Biochemist: The target is the immunity protein CdiI from Roseateles chitosanitabidus: MQIFPNVDSRVDEDWIVKEFFNYISEEDFVGCLSSIVNRDGCVLDEEYCLFPDLSPDGDFVGVKVGTFGNERIYSEAEFLVFLRAACGRYSEKHPEATVVISGLLSSMPWDASPGGLRSSCEF

The starting binder is a nanobody, numbered sequentially along its chain: QVQLQESGGGLVQPGGSLTLSCAASGYTSSINLTGWFRQAPGKENEGVAAIAMSNDDTTYADSVKGRFTISRDNAKDTVYLRMNSLKPEDTAIYYCASIARNPVTGRYGLYWGQGTQVTVSS

The predicted pose of the binder on its target:
Amino acid sequence: MQIFPNVDSRVDEDWIVKEFFNYISEEDFVGCLSSIVNRDGCVLDEEYCLFPDLSPDGDFVGVKVGTFGNERIYSEAEFLVFLRAACGRYSEKHPEATVVISGLLSSMPWDASPGGLRSSCEF
Amino acid sequence: QVQLQESGGGLVQPGGSLTLSCAASGYTSSINLTGWFRQAPGKENEGVAAIAMSNDDTTYADSVKGRFTISRDNAKDTVYLRMNSLKPEDTAIYYCASIARNPVTGRYGLYWGQGTQVTVSS
């Protein structure tokens, strides 16, 4: 069962981010989550989550999420709502991963400082 | 890649204490988080504790809070699980695992040790 069930792209304005999380939950949730919390982004087949820090263009603000050729930019606050929801729903289905997921979320530099997020990339 | 080796398991009476060690080798600078997991006979794997390398934040399962402490020694690339007030239900094989970034592919993966047995019985 998908972590966001019954996603309908015709009526759900957030279908792209929900489909992204549904896909990674079936393929490699912990690996992709690790990459997301470290702002490295995640690309898995035709699914992606990109940050301006590592984008060649770097010409957007927020989080760019794509699935099967469809793309939307979310604010970081919006994306974090879906990220935390996905983590909660995945942990419910995979209780063995709860401690690791909680640890990754607590280590997330997004809470530490938005201003510090680019310093390691900008010598 | 990252290789992990557990030690410190054994037989202990209820109420006793043990300290487990998880020694990391290989690309240890790529480790972002190390945790302990356990699997009792006939039960599913359970995450026990984790420590984040960036800030030393710790996370614990509700079943072990107040009894177990995870810590690390940066100079030795070693993570410890100190287990106090042990109960028979803590009997399990304990595994350490680390989340680390593969420097060639850029992908994060979970790397496991081979496990160490902890038995709590009178």
């Amino acid at each position: 069962m998908q972590i966001f069930p019954n996603v309908d792209s015709r009526v759900d304005e957030d279908w792209i981010v929900k489909e992204f999380f549904n896909y990674i939950s079936e393929e490699d949730f912990v690996g992709c989550l690790s990459s997301i919390v470290n702002r490295d982004g995640c690309v898995l087949d035709e699914e992606y989550c990109l940050f301006p820090d590592l984008s060649p263009d770097g010409d957007f603000v927020g989080v760019k999420v794509g699935t099967f050729g469809n793309e939307r930019i979310y604010s970081e606050a919006e994306f974090l709502v879906f990220l935390r929801a996905a983590c909660g729903r995945y942990s419910e289905k995979h209780p063995e991963a709860t401690v690791v997921i909680s640890g990754l979320l607590s280590s997330m530099p997004w809470d530490a400082s938005p201003g510090g997020l680019r310093s390691s990339c900008e010598f | 890649q990252v290789q992990l080796q557990e030690s410190g398991g054994g037989l202990v009476q209820p109420g006793g204490s043990l300290t487990l060690s998880c020694a990391a080798s290989g690309y240890t600078s790529s480790i972002n988080l190390t945790g302990w997991f356990r699997q009792a006979p006939g039960k599913e794997n359970e995450g026990v504790a984790a420590i984040a390398m960036s800030n030393d934040d710790t996370t614990y399962a509700d079943s072990v809070k107040g009894r177990f402490t995870i810590s690390r020694d940066n100079a030795k690339d070693t993570v410890y699980l100190r287990m106090n007030s042990l109960k028979p239900e803590d009997t399990a094989i304990y595994y350490c695992a680390s989340i680390a970034r593969n420097p060639v592919t850029g992908r994060y993966g979970l790397y496991w040790g081979q496990g160490t047995q902890v038995t709590v019985s009178s």

Where does it sit?

Structural biologist: Mainly against two helical stretches of the target, Val30 to Asn38 and Glu96 to Ser107. The binder's Leu33, Phe37 and Ile99 meet a greasy patch of target Val30, Val100 and Leu104, while its Arg101 and Tyr108 reach target Asp40. Every structure and outcome here is computed; no binder has been made or measured.

Biochemist: The first mutant changes asparagine 32 to leucine in CDR1 and methionine 53 to glycine in CDR2. Asn32 grazes target Asn38; Met53 has no lasting contact. True or false: predicted binding weakens.

Structural biologist: True, so both are dropped. The binder shifts, with Leu32 against target Ser34 and Leu104 and Gly53 making no stable contact. Glycine may loosen CDR2, but the two effects can't be separated.

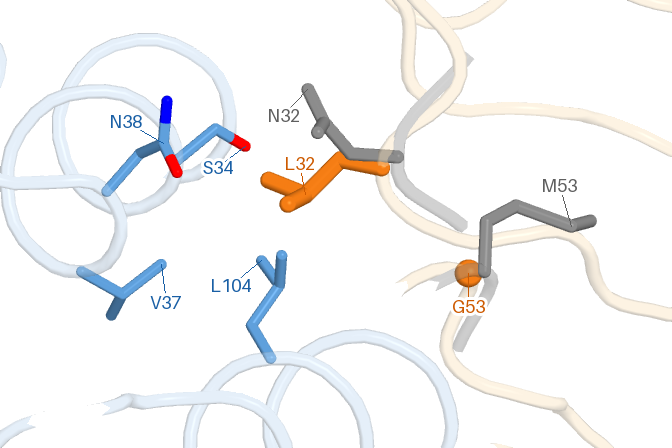
Asparagine 32 to leucine and methionine 53 to glycine near target Ser34, Asn38 and Leu104, with old side chains gray, new ones orange and target residues blue. These views use one predicted model apiece and draw its polar contacts as dashes; the text follows the consensus of the predictions, so the two can differ.

Biochemist: Next are asparagine 55 to valine, aspartate 57 to asparagine and arginine 107 to lysine. The first two lie in CDR2, brushing target Ser106; Arg107, in CDR3, forms a salt bridge with target Asp28. Characterise the modelled outcome.

Structural biologist: Essentially unchanged binding, so the starting design stays. In a shifted pose, Val55 rests on target Ser107 and Asn57 hydrogen-bonds to the Ser106 backbone, but the salt bridge goes. Gains and losses may cancel.

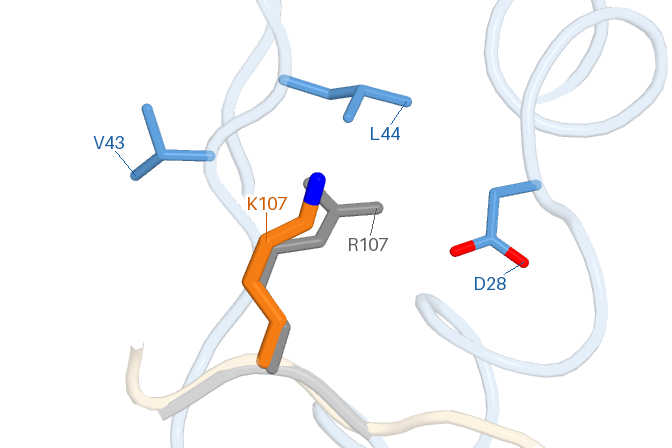
Arginine 107 to lysine, with target Asp28, Val43 and Leu44.

Biochemist: Is serine 54 to arginine a gain or a loss? This CDR2 serine only skims target Ser107.

Structural biologist: A predicted gain, making this the best design so far. Arg54 hydrogen-bonds to the backbone of target Ser107 and lies against Pro109. The binder also shifts, bringing its Asn55 onto Ser107, so the benefit could come from that resettling as much as from arginine's reach.

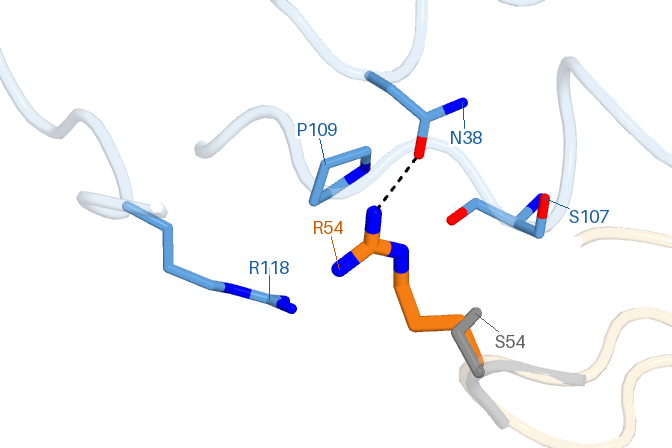
Serine 54 to arginine, with target Asn38, Ser107 and Pro109.

Biochemist: Would you expect aspartate 57 to asparagine, with glycine 109 to proline, to help? Asp57 now hydrogen-bonds to target Ser106; Gly109, in CDR3, has no regular partner.

Structural biologist: Yes, they should help, and both are kept. Asn57 lies against target Ser106 and, like Asn55, hydrogen-bonds to its backbone, though Arg107 loses its salt bridge. Pro109 makes no stable contact. An amide can donate hydrogen bonds that aspartate cannot, and proline may stiffen CDR3; either could matter.

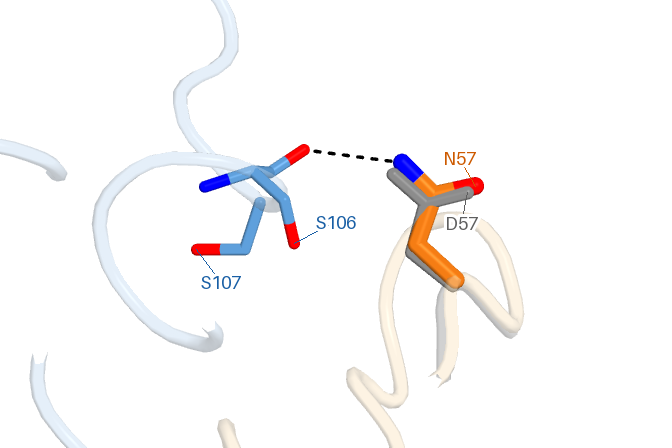
Aspartate 57 to asparagine, beside target Ser106 and Ser107.

Biochemist: Describe the change in predicted affinity from alanine 50 to glutamate. Ala50, in CDR2, lightly meets target Val99.

Structural biologist: It falls sharply, and the mutant has no reliable placement on the target. There is probably too little room, or water, for a charged side chain against this helix. Alanine stays.

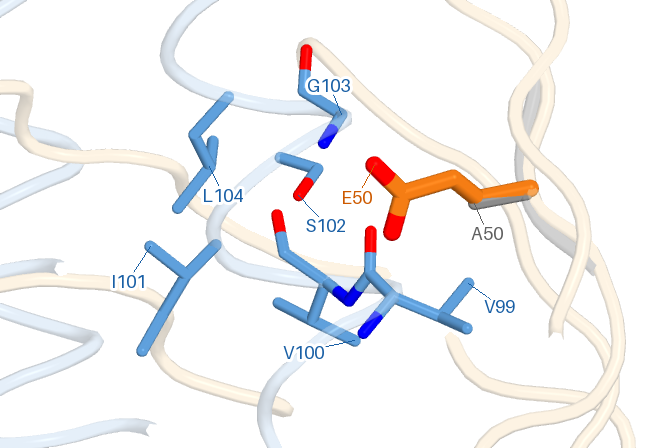
Alanine 50 to glutamate, laid onto the earlier design's pose near target Val99, Val100 and Gly103.

Biochemist: In CDR3, take isoleucine 99 to leucine, arginine 107 to methionine and tyrosine 108 to alanine. Ile99 contacts target Leu104, and Arg107 grazes Val43 and Leu44. Tyr108 covers target Ser34, Ser35, Asn38 and Asp40, hydrogen-bonding to the last. True or false: predicted binding weakens.

Structural biologist: True, greatly, and none is kept. Leu99 contacts target Val30 and Leu104, and Met107 finds Asp28, Cys32 and Leu44, but Ala108 reaches only Gly31. Losing the ring's broad coverage is the likeliest cause, though this mutant doesn't isolate it.

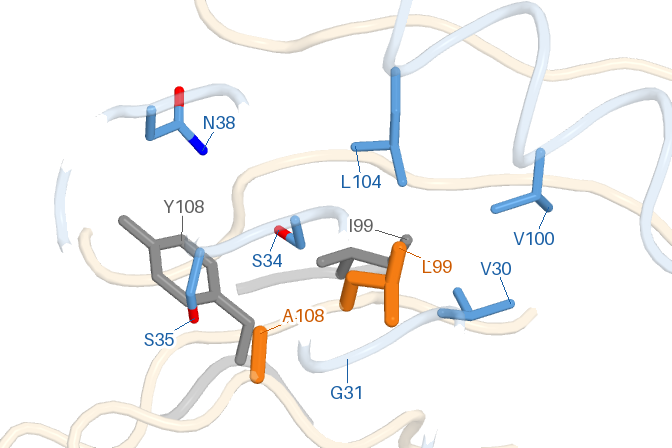
Tyrosine 108 to alanine and isoleucine 99 to leucine, with target Val30, Gly31, Ser34, Asn38 and Leu104.

Biochemist: Characterise the modelled outcome of leucine 110 to phenylalanine. This CDR3 leucine has no consistent target contact.

Structural biologist: Binding is about the same, so it isn't adopted. Phe110 reaches target Val30 and Val100, while Arg54 loses a hydrogen bond it had acquired to the backbone of target Met108. That may offset the added hydrophobic contact.

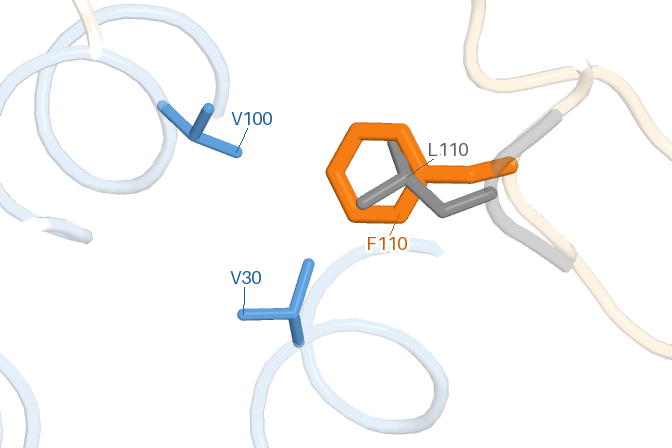
Leucine 110 to phenylalanine, with target Val30 and Val100.

Biochemist: Now combine asparagine 32 to leucine, arginine 107 to lysine and leucine 110 to phenylalanine. The old residues at most brush the target, around Asn38, Val43 and Leu44. Gain or loss?

Structural biologist: A predicted gain; all three enter the best design so far. Leu32 settles on target Ser34 and Leu104, Phe110 on Val30 and Val100, and Lys107 just grazes Val43. The binder's Tyr108 adds a hydrogen bond to target Asn38. Fuller coverage of the greasy patch plausibly helps, but each mutation has appeared before without a gain, so none earns sole credit.

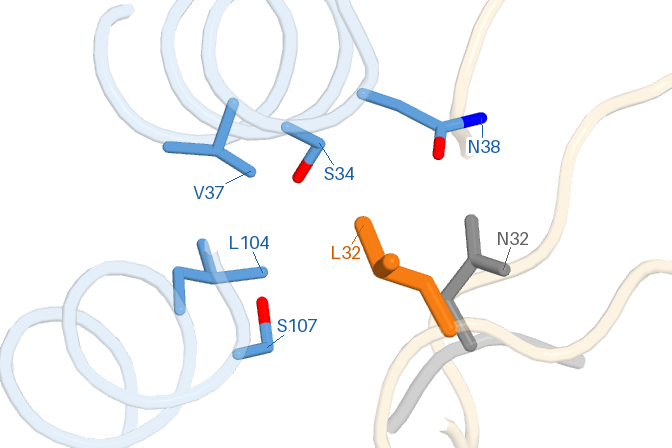
Asparagine 32 to leucine, with target Ser34, Val37, Asn38 and Leu104.

Biochemist: Would you expect tyrosine 108 to phenylalanine to help? Tyr108 spans target Ser34 to Asp40 and hydrogen-bonds to Asn38 and Asp40.

Structural biologist: No, predicted engagement seems unaffected, and tyrosine stays. Phenylalanine covers the same residues without those hydrogen bonds. They may do little more than replace bonds to water.

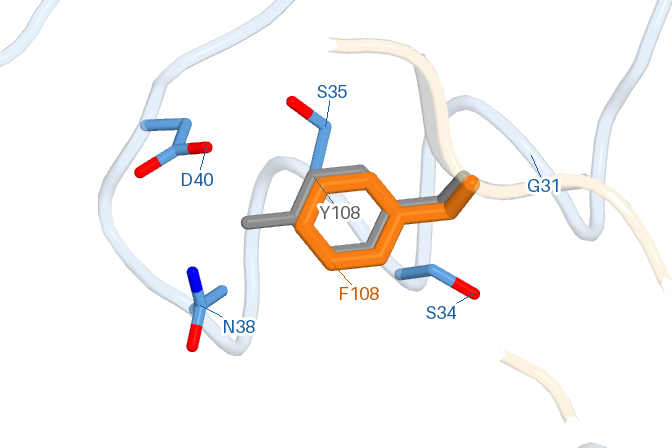
Tyrosine 108 to phenylalanine, over target Ser34, Ser35, Asn38 and Asp40.

Biochemist: What happens to predicted affinity with leucine 33 to asparagine and arginine 54 to glutamine? Leu33, in CDR1, sits on target Val100, Gly103 and Leu104. Arg54 lies against target Pro109, hydrogen-bonding to Asn38 and the Ser107 backbone.

Structural biologist: It falls steeply, and both are discarded. The binder docks differently, with Asn33 at the backbone of target Phe68 and Gln54 by Ile16, Asn70 and Glu71. I suspect the greasy patch disfavors a polar residue at 33, though the mutations come together.

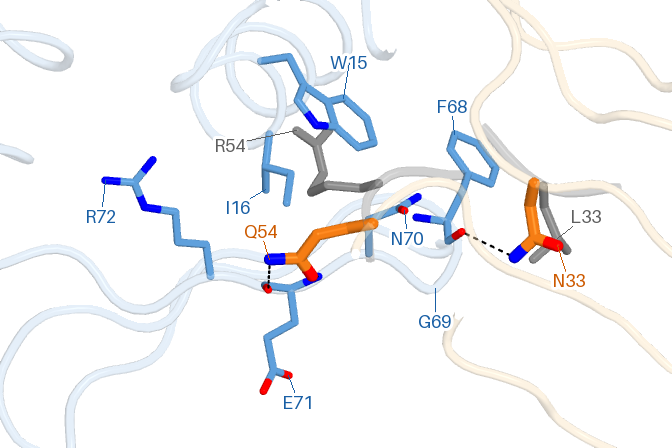
Arginine 54 to glutamine and leucine 33 to asparagine, with the old binder laid onto the new pose near target Ile16, Phe68, Asn70 and Glu71.

Biochemist: Take arginine 54 to lysine alone, from those same contacts with target Asn38, Ser107 and Pro109. True or false: predicted binding weakens.

Structural biologist: False; it is roughly equal, and arginine stays. Lys54 merely brushes target Asn38 and Glu122, suggesting that arginine's hydrogen bonds add little in this design.

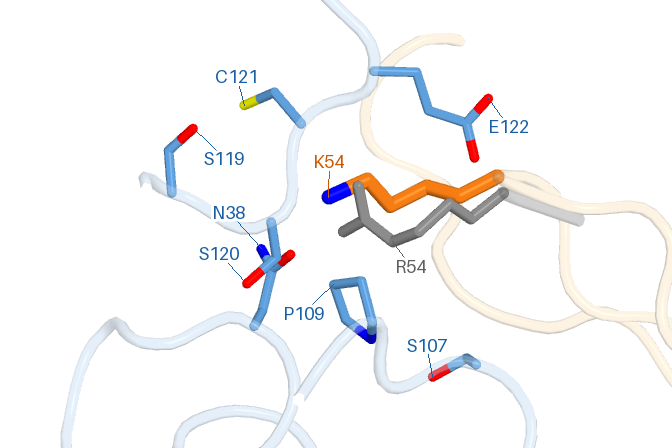
Arginine 54 to lysine, with target Asn38, Ser107, Pro109 and Glu122.

Biochemist: Characterise the modelled outcome of tyrosine 108 to valine, replacing the ring over target Ser34, Ser35, Asn38 and Asp40.

Structural biologist: Severely impaired binding, so it is rejected. Val108 meets target Gly31 and Asp28 instead. The binder's Leu32 leaves target Ser34, and its framework Gly47 loses a backbone hydrogen bond to target Glu96. Since phenylalanine is tolerated, the broad, flat ring seems to be what this surface needs.

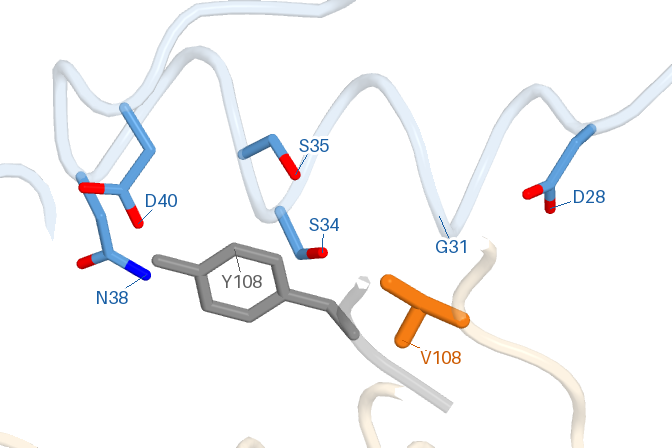
Tyrosine 108 to valine, with target Asp28, Gly31, Ser34, Asn38 and Asp40.

Biochemist: Consider leucine 32 to isoleucine, leucine 33 to proline and isoleucine 99 to valine. All three old residues touch target Leu104; Leu32 also meets Ser34, and Leu33 meets Val100 and Gly103. Gain or loss?

Structural biologist: A large predicted loss, with no trustworthy docking, so none is kept. Proline may distort CDR1, and reshaping all these side chains probably spoils the fit around Leu104. The blame can't be divided.

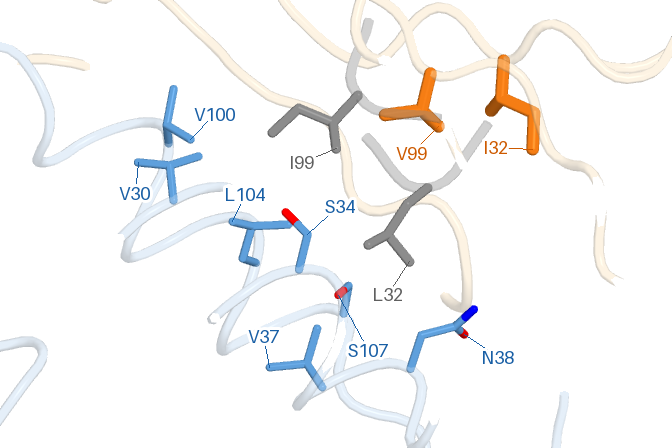
Isoleucine 99 to valine and leucine 32 to isoleucine, laid onto the earlier design's pose near target Val30, Ser34 and Leu104.

Biochemist: Would you expect leucine 33 to phenylalanine to help, where leucine lies on target Val100, Gly103 and Leu104?

Structural biologist: No, it should hinder engagement, so leucine stays. Phe33 keeps Val100 and Leu104 but misses Gly103. The binder's Phe110 leaves target Val30, and Gly47 loses its bond to target Glu96. The bulkier ring may prop the surfaces apart.

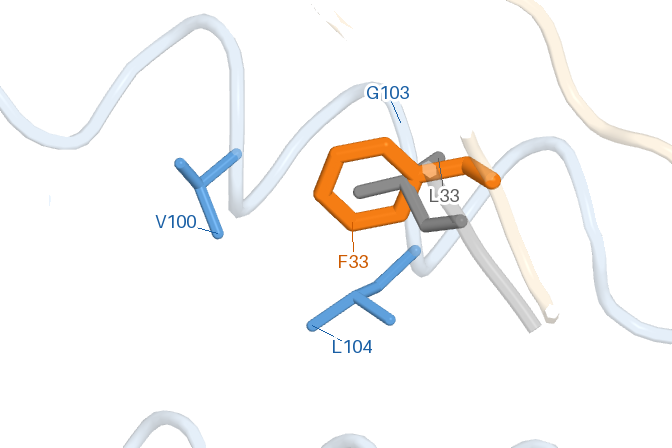
Leucine 33 to phenylalanine, against target Val100, Gly103 and Leu104.

Biochemist: Describe the change in predicted affinity from isoleucine 99 to valine alone. Ile99 rests on target Leu104.

Structural biologist: It falls, so isoleucine stays. Val99 only skims target Val30 and Ser34, and the binder's Tyr108 stops lying against target Asn38. Valine, one carbon shorter, apparently cannot reach Leu104.

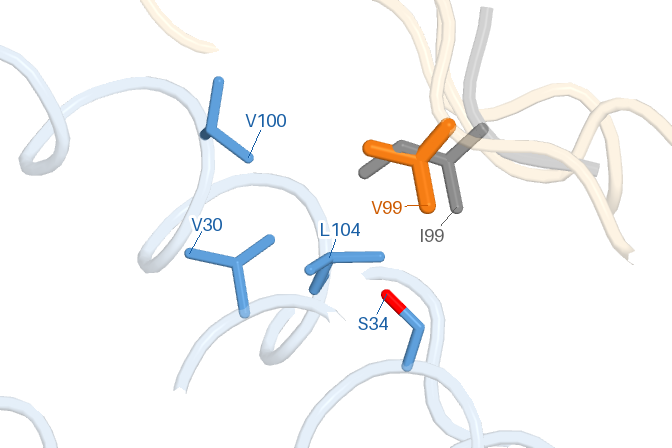
Isoleucine 99 to valine, with target Val30, Ser34 and Leu104.

Biochemist: Take arginine 54 to glycine, removing the side chain that meets target Asn38, Ser107 and Pro109. True or false: predicted binding weakens.

Structural biologist: False; it is about equal, and arginine is retained. Gly54 makes no lasting contact, so the contacts don't explain arginine's earlier benefit. Perhaps the mutations adopted since then hold the pose without it.

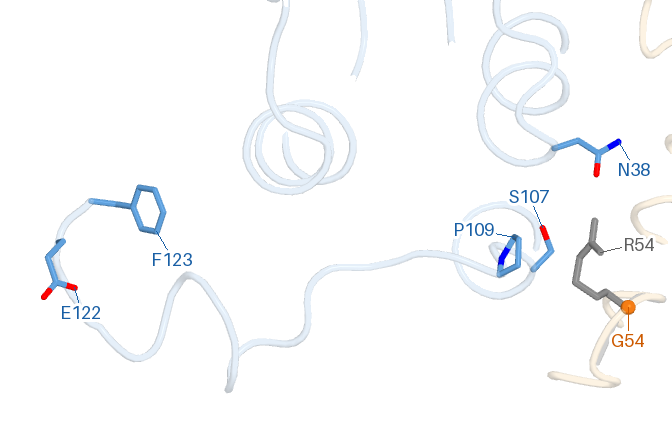
Arginine 54 to glycine, with target Asn38, Ser107 and Pro109.

Biochemist: Which design is best overall?

Structural biologist: The one carrying Leu32, Arg54, Asn57, Lys107, Pro109 and Phe110. It is predicted to bind far better than the start, with a confidently modelled interface: QVQLQESGGGLVQPGGSLTLSCAASGYTSSILLTGWFRQAPGKENEGVAAIAMRNDNTTYADSVKGRFTISRDNAKDTVYLRMNSLKPEDTAIYYCASIARNPVTGKYPFYWGQGTQVTVSS

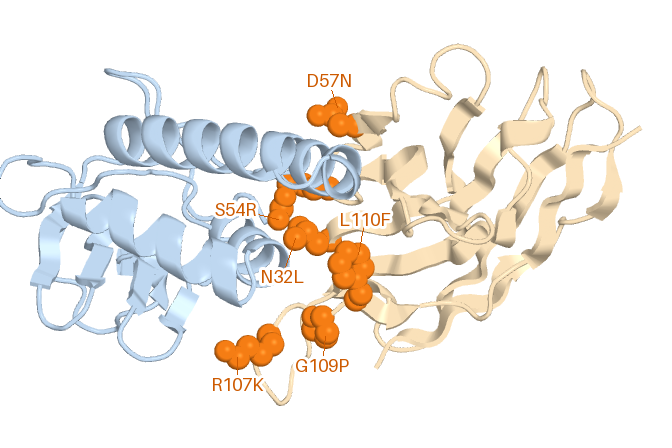
The final complex, with the target pale blue, the binder pale orange and side chains that differ from the start as orange spheres.

Biochemist: What does this target want from a binder?

Structural biologist: The predictions favor well-fitted hydrophobic side chains over target Val30, Val100 and Leu104, especially the binder's Leu33 and Ile99. Leu32 and Phe110 extend that cover, though they help only as part of a combination. Position 108 needs an aromatic ring across target Ser34 to Asp40, with the hydroxyl optional. At the edge, Asn55 and Asn57 meet the backbone of target Ser106 and Arg101 pairs with target Asp40, but their individual worth is unresolved. Position 54 ends up tolerant, and the salt bridge from 107 seems dispensable.

The predictions argue against shrinking 99 or 108, a bulky ring at 33, and glutamate in place of the small Ala50. Asparagine or proline at 33 also looks risky, although each appears only alongside other mutations.